Designing a minibinder against a TetR/AcrR family regulator

The target is a TetR/AcrR family transcriptional regulator from Actinomycetes.

Target sequence: MSPAPQSATTSPRGDRRREAILTALDERLRTTALDDISVADLTEAAGITRSAFYFYFESKAAAVTMLLVVVNTEALKATDMIINGPGMFRPRVTSALELLVHRVLASEHIYRALLTARTQHEPTREIWDAGRRTMATSIAEFIRAEREAGRAPEGVDASALAEGLIHINETVLERVVYHQEAPREQLLATAADMWVRTVYGRPGPEVDAGPSPTTTTADTADTDTDSATVTTFESATQPGRTS

Starting binder sequence: SSDDDSKKEIAALEKLERNVSALMLAILEDVSKKIVKAGGSEEGKQLLSLFKGLVRKLPEIKKVFKELISERR

Structure prediction before any mutation:
Amino acid sequence: MSPAPQSATTSPRGDRRREAILTALDERLRTTALDDISVADLTEAAGITRSAFYFYFESKAAAVTMLLVVVNTEALKATDMIINGPGMFRPRVTSALELLVHRVLASEHIYRALLTARTQHEPTREIWDAGRRTMATSIAEFIRAEREAGRAPEGVDASALAEGLIHINETVLERVVYHQEAPREQLLATAADMWVRTVYGRPGPEVDAGPSPTTTTADTADTDTDSATVTTFESATQPGRTS
Amino acid sequence: SSDDDSKKEIAALEKLERNVSALMLAILEDVSKKIVKAGGSEEGKQLLSLFKGLVRKLPEIKKVFKELISERR
């Protein structure tokens, strides 16, 4: 029986062991699904014992989870491009999704492993869900700001719409990493169109030239019939001259 | 004119928001790399807790800038 060293074991040797484990896992995931990789395979590849592996990670799913923070960061960057980026909305969505797909495909084996780990490992779910909640909150605030500015119509709760938009993006990523898709360009164009319709209520600005006023209020809690009015968003962005 | 001044202030706030968001994302990227190196150690767990806390702050930043811009319209 050995003493259990605690939290202060950040040493150069410990760093190399952790890196060796993660490197071995990354290499094996390129050809083998997470469920089919044994800890014995990882320890042999990393040149360590099973006891050393379990000193650093409670499971192979936990080891994969450390890589989830990288994927979360890329998703947050894509969200930032959509809600804070310059230029017309539809091109912003298309560019953000193209970049996110490109980065996830560079490590598609990691993303597939994370999808598996999420079903098996609660800490993975917690990290995944925290990133999703943050993106949903940011997108919801963006939708509310567009409504307040008169550019987007009132309607379904902004938080509910934001959740739906995240699901669209997650579906795109899953189809891409499992190669279950129509041509990638078509998948991305469809997702961008769904983003535009969800936020603004109609197809993007290249179809409906020119900016348009938007409906300030479409809802009524008590009133009747078809007095509700919906104005479709139209946008023509001309770069303004500035001096 | 005061209308031109308000538009300049809003544009400056929008630029500041983009810069603050970019800085936060750069910090998150650096923290994520450190988490990967730290693995399952106690340092890694502390960094992961920090990562989650920073991630939660991103929408709060957007909300603050929304309020500041709204005050100037």

All structures and binding outcomes here are computed predictions, with no measured affinities behind them.

What does K37A, in the binder's first helix, do to the starting design? It is predicted to weaken binding. Lys37 only grazes target Arg18, yet with alanine the binder cannot be placed reliably. So faint a contact does not explain the loss.

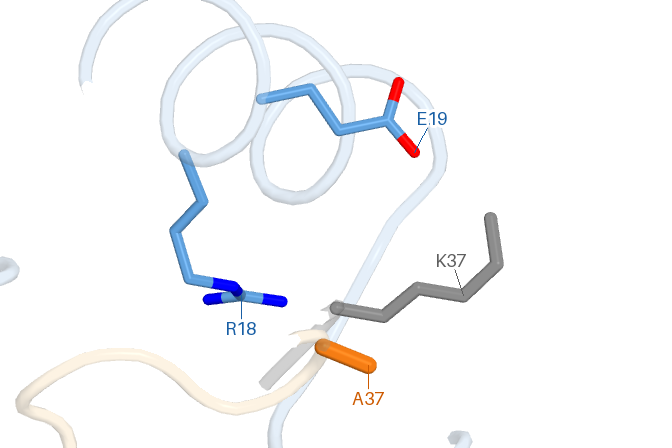
K37A beside target Arg18 and Glu19, with the old side chain gray, the new one orange and target residues blue. Dashes in these pictures mark polar contacts in a single prediction; a bond that most other predictions lack is treated as absent in the text.

How does I35P, in the same helix, fare? This variant is predicted to bind far worse. Ile35 rests against target Val69, and with proline no dependable binding arrangement emerges. Proline lacks the backbone hydrogen that a helix uses, so it may distort the helix as well as remove a nonpolar contact.

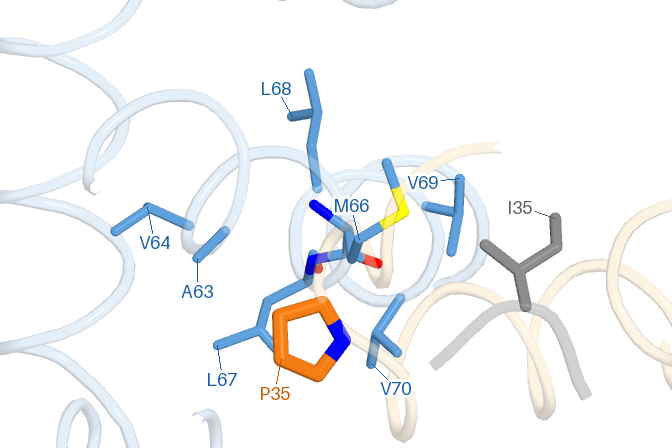
I35P with the target stretch from Ala63 to Val70.

What about G39N/L58I, which edits the binder's connecting loop and second helix? The pair is far inferior by the score, and its placement is uncertain. Gly39 lies at the edge of contact with target Arg18, Phe57 and Met66, while Leu58 packs against target Leu76 and Thr134. Asparagine may crowd the loop, or isoleucine's branching may fit poorly, but the effects cannot be separated.

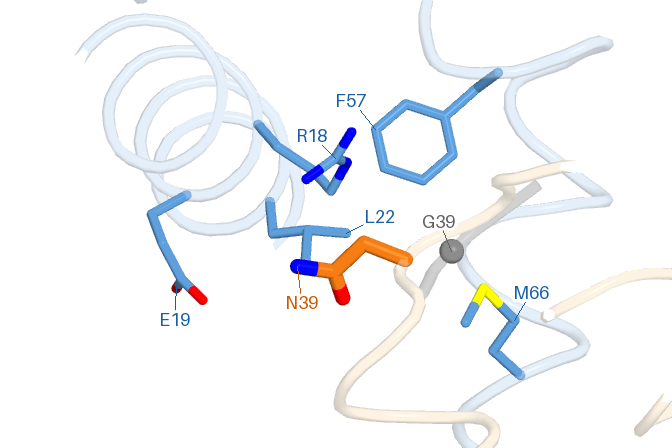
G39N near target Arg18, Phe57 and Met66.

Does L25E/K37A, with both edits in the first helix, help or hurt? It is predicted to weaken binding greatly, leaving no convincing complex. Binder Leu25 lies against target Leu76, Lys77 and Asp80, so glutamate would bring a negative charge near both a leucine and an aspartate. K37A alone costs less, which suggests that L25E adds harm of its own.

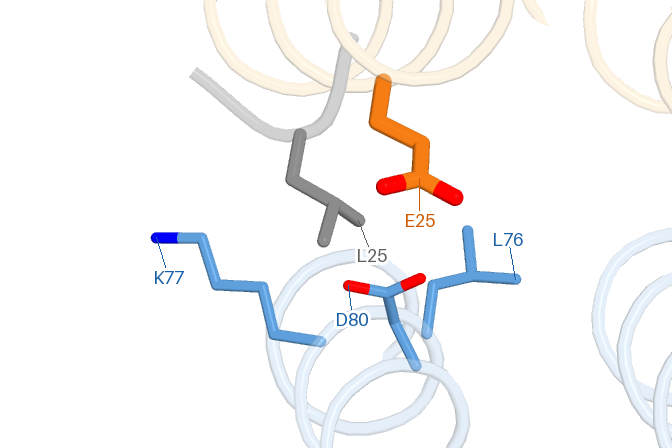
L25E with target Leu76, Lys77 and Asp80.

And if the lysine becomes a large aromatic residue, as in K37W? Predicted binding is about the same, so the starting design stays. Tryptophan turns a glancing contact into packing against target Arg18 and Met66, though the binder sits differently. Since alanine does worse here, a long side chain may be useful, but extra contact need not mean a gain.

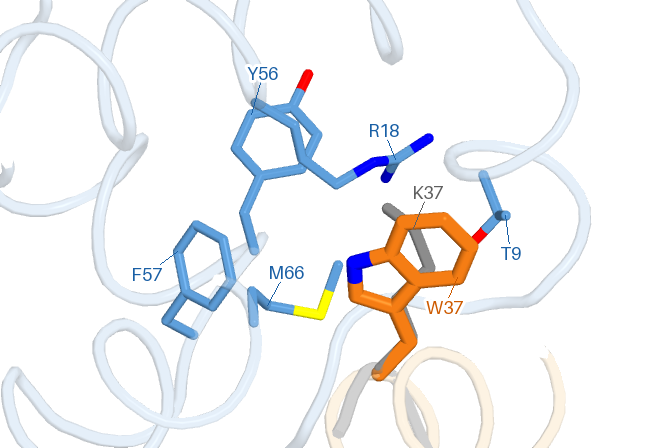
K37W near target Arg18, Phe57 and Met66, with the old binder laid onto the new pose.

What follows from E17Q/L58K, one edit in each helix? The variant is predicted to bind much worse and has no trustworthy position on the target. Binder Glu17 hardly reaches target Asn84, whereas Leu58 sits against target Leu76 and Thr134. A charge in that packed spot is the likelier cause, although neither edit is tested alone.

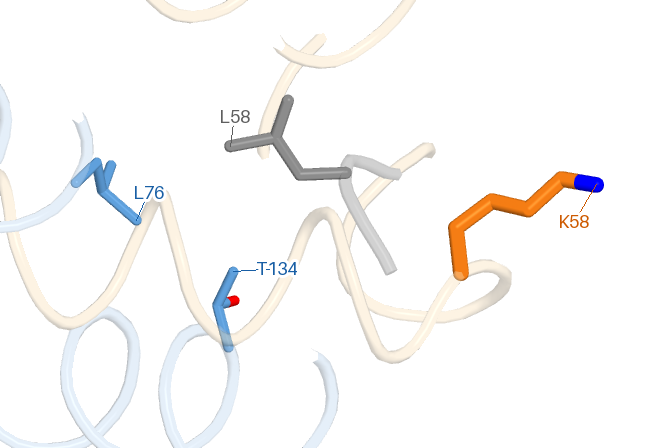
L58K with target Leu76 and Thr134.

How does E29Q/K52M, again spanning both helices, compare? It is roughly level by the score and is not kept. Gln29 avoids the like-charge pairing of Glu29 with target Glu74, but trades a salt bridge to target Lys77 for a hydrogen bond. Met52 packs against target Ile127 and Ala130, where lysine only brushes Ile127. Elsewhere, binder Lys62 loses its contacts with target Asn84 and Phe142, so gains and losses may cancel.

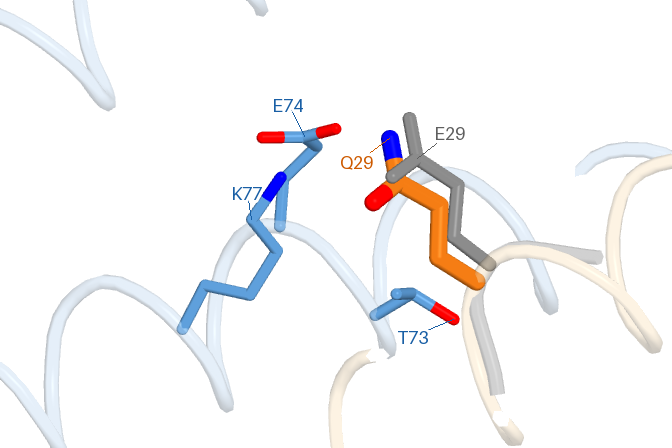
E29Q with target Thr73, Glu74 and Lys77.

What does R18E/I35M do in the first helix? Predicted binding weakens sharply, and the modelled complex is unreliable. The binder's Arg18, just within reach of target Asn84, has its charge reversed, while the branched Ile35 against target Val69 gives way to a flexible methionine. Either edit could be responsible.

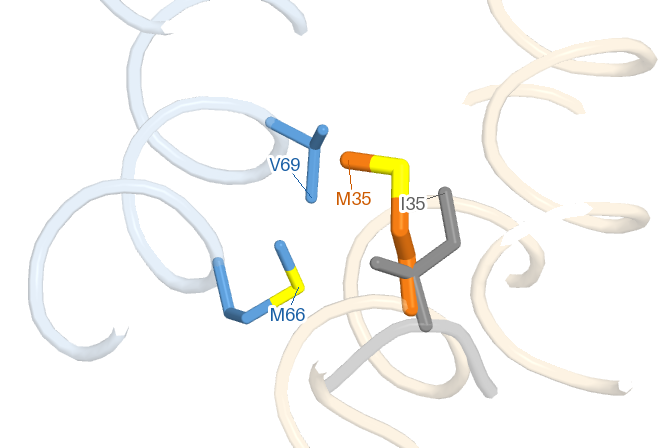
I35M with target Met66 and Val69.

Where does G39A/P59G, in the loop and second helix, lead? This variant is predicted to bind far better and becomes the best design so far. Ala39 packs against target Phe57 and Met66, which glycine only skims, and its backbone takes over from binder Ala38 in hydrogen bonding to target Arg18. Gly59 gives up most of proline's contact with target Thr134 and Thr137, but binder Lys62, Lys63 and Lys66 gain packing against target Ser138, Thr137 and Glu141, respectively. Alanine's methyl group may fill a small nonpolar space, and removing proline may relax the helix. Both edits carry forward, with the credit unresolved.

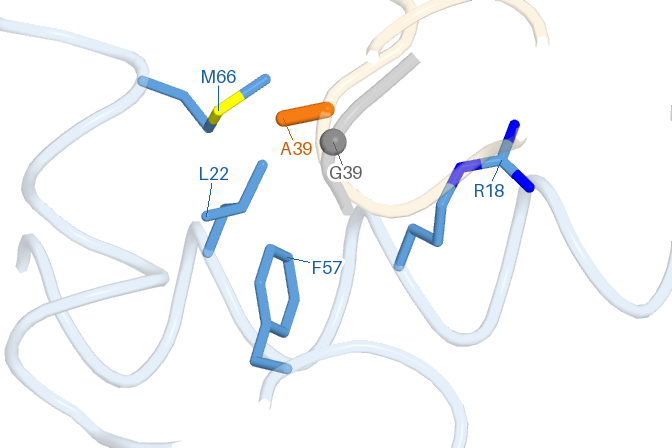
G39A among target Arg18, Leu22, Phe57 and Met66.

What happens when L58T/K62D is added to the second helix? The result is inferior by the score. Thr58 fails to hold leucine's contact with target Thr134. Asp62 hydrogen bonds to target Asn84, but loses lysine's salt bridge to target Asp80 and its packing against Ile83 and Ser138. A short, negative side chain probably suits this acidic neighborhood poorly, though Thr58 may share the blame.

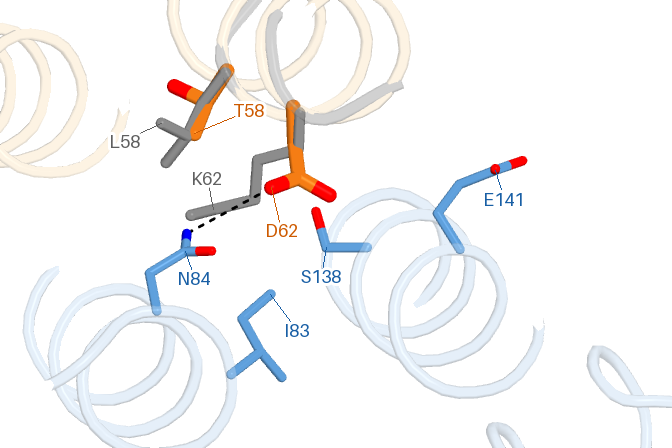
L58T/K62D with target Ile83, Asn84, Ser138 and Glu141.

Does the hydroxyl group added by F51Y, also in the second helix, matter? It is predicted to strengthen binding, and the edit is kept. Phe51 packs against target Val69 and Asn72. Tyrosine retains the Val69 packing and adds hydrogen bonds to target Asn72 and Thr73, as well as to the backbone of Val69 and Thr73. The site appears to reward a ring with a polar tip.

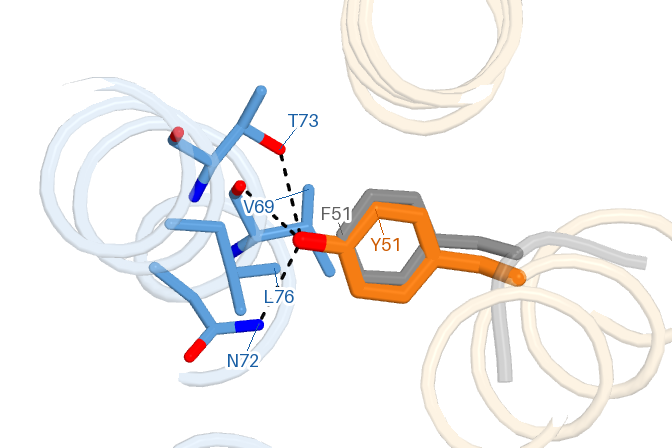
F51Y with target Val69, Asn72, Thr73 and Leu76.

Back in the first helix, how does V36H do? It is predicted to bind worse than the best design so far. Val36 makes only marginal contact with target Leu22, Met66 and Val70, and histidine is similarly loose beside target Leu22 and Leu67. A polar ring may suit these nonpolar neighbors less well, and binder Lys62 also loses a hydrogen bond to target Asn84, but the contacts offer no firm explanation.

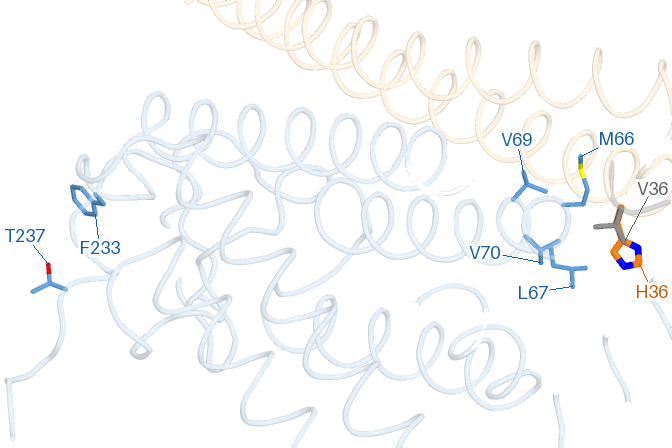
V36H near target Met66, Leu67, Val69 and Val70.

What comes of K62R/K66G in the second helix? The variant is superior by the score, and both edits carry forward. In the preceding design, Lys62 hydrogen bonds to target Asn84 and packs against Ile83, Ser138 and Glu141. Arg62 keeps the Ile83 and Ser138 packing while forming a salt bridge to target Asp80 and a hydrogen bond to Ser138. Gly66 gives up packing against target Glu141 and Ala145, and binder Arg73 gains contact with target Glu148. Arginine's broad charged group plausibly drives the gain, but no variant isolates it.

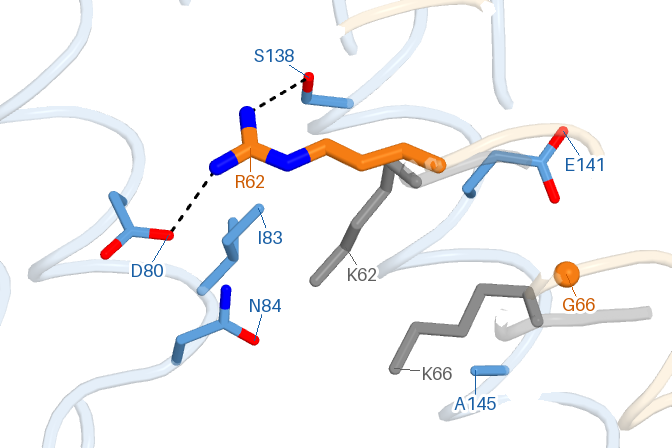
K62R/K66G with target Asp80, Ile83, Ser138, Glu141 and Ala145.

How does L28R/Y51N, with an edit in each helix, turn out? It is predicted to weaken binding severely, and no clear binding mode remains. Asparagine is probably too short to reproduce tyrosine's packing and hydrogen bonds around target Val69, Asn72 and Thr73. Arginine also adds bulk and charge where binder Leu28 lightly meets target Thr73 and Leu76, so both edits may contribute.

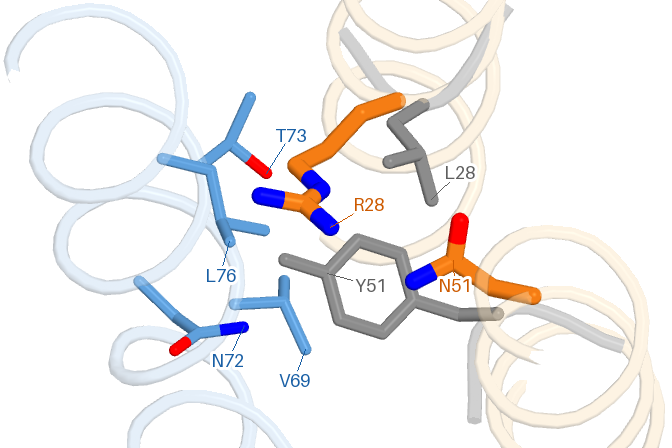
L28R/Y51N with target Val69, Asn72, Thr73 and Leu76.

What if G59Y places a ring in the second helix? The variant is predicted to bind worse. Tyrosine packs against target Thr134 and Thr137, which glycine scarcely reaches, so the contacts alone do not explain the decline. Proline packs there too, and perhaps leaving this space open lets the helix settle better.

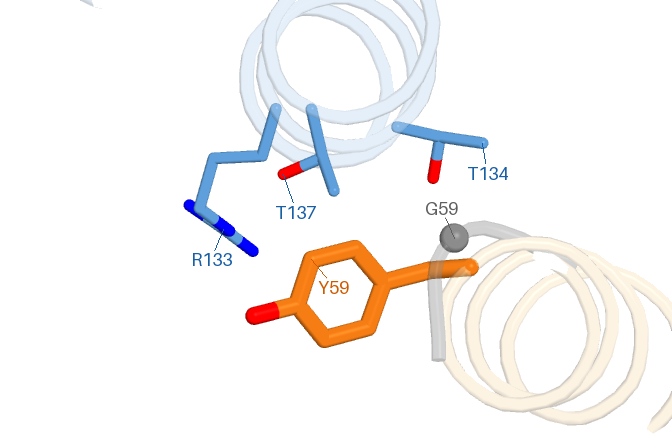
G59Y with target Arg133, Thr134 and Thr137.

The best design overall carries G39A/F51Y/P59G/K62R/K66G. It is predicted to bind far better than the start, and its interface is modelled with confidence.

Final binder sequence: SSDDDSKKEIAALEKLERNVSALMLAILEDVSKKIVKAAGSEEGKQLLSLYKGLVRKLGEIRKVFGELISERR

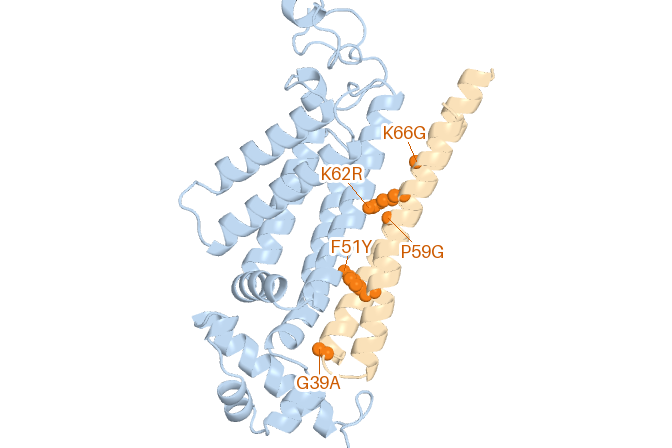
The whole final complex, with the target pale blue, the binder pale orange and side chains that differ from the start as orange spheres.

Against this target, the predictions favor a nonpolar binder face with well-placed polar groups. Binder Leu25 and Val55 cover target Leu76, Ile35 meets target Val69, Val36 meets target Leu67, Leu48 lies against target Met66 and Ile127, and Leu58 rests on target Thr134. The clearest single preference is tyrosine at binder position 51, combining packing with hydrogen bonds to target Asn72 and Thr73. With less certainty, because they arrive in paired edits, the predictions favor alanine at 39 against target Phe57 and Met66, glycine at 59, and a long, positive arginine at 62 reaching target Asp80.

The predictions disfavor proline at binder position 35, histidine at 36, alanine at 37 and a bulky ring at 59. Paired edits also caution against charges in place of Leu25, Leu28 or Leu58, an acidic residue at 62, and losing the ring at 51.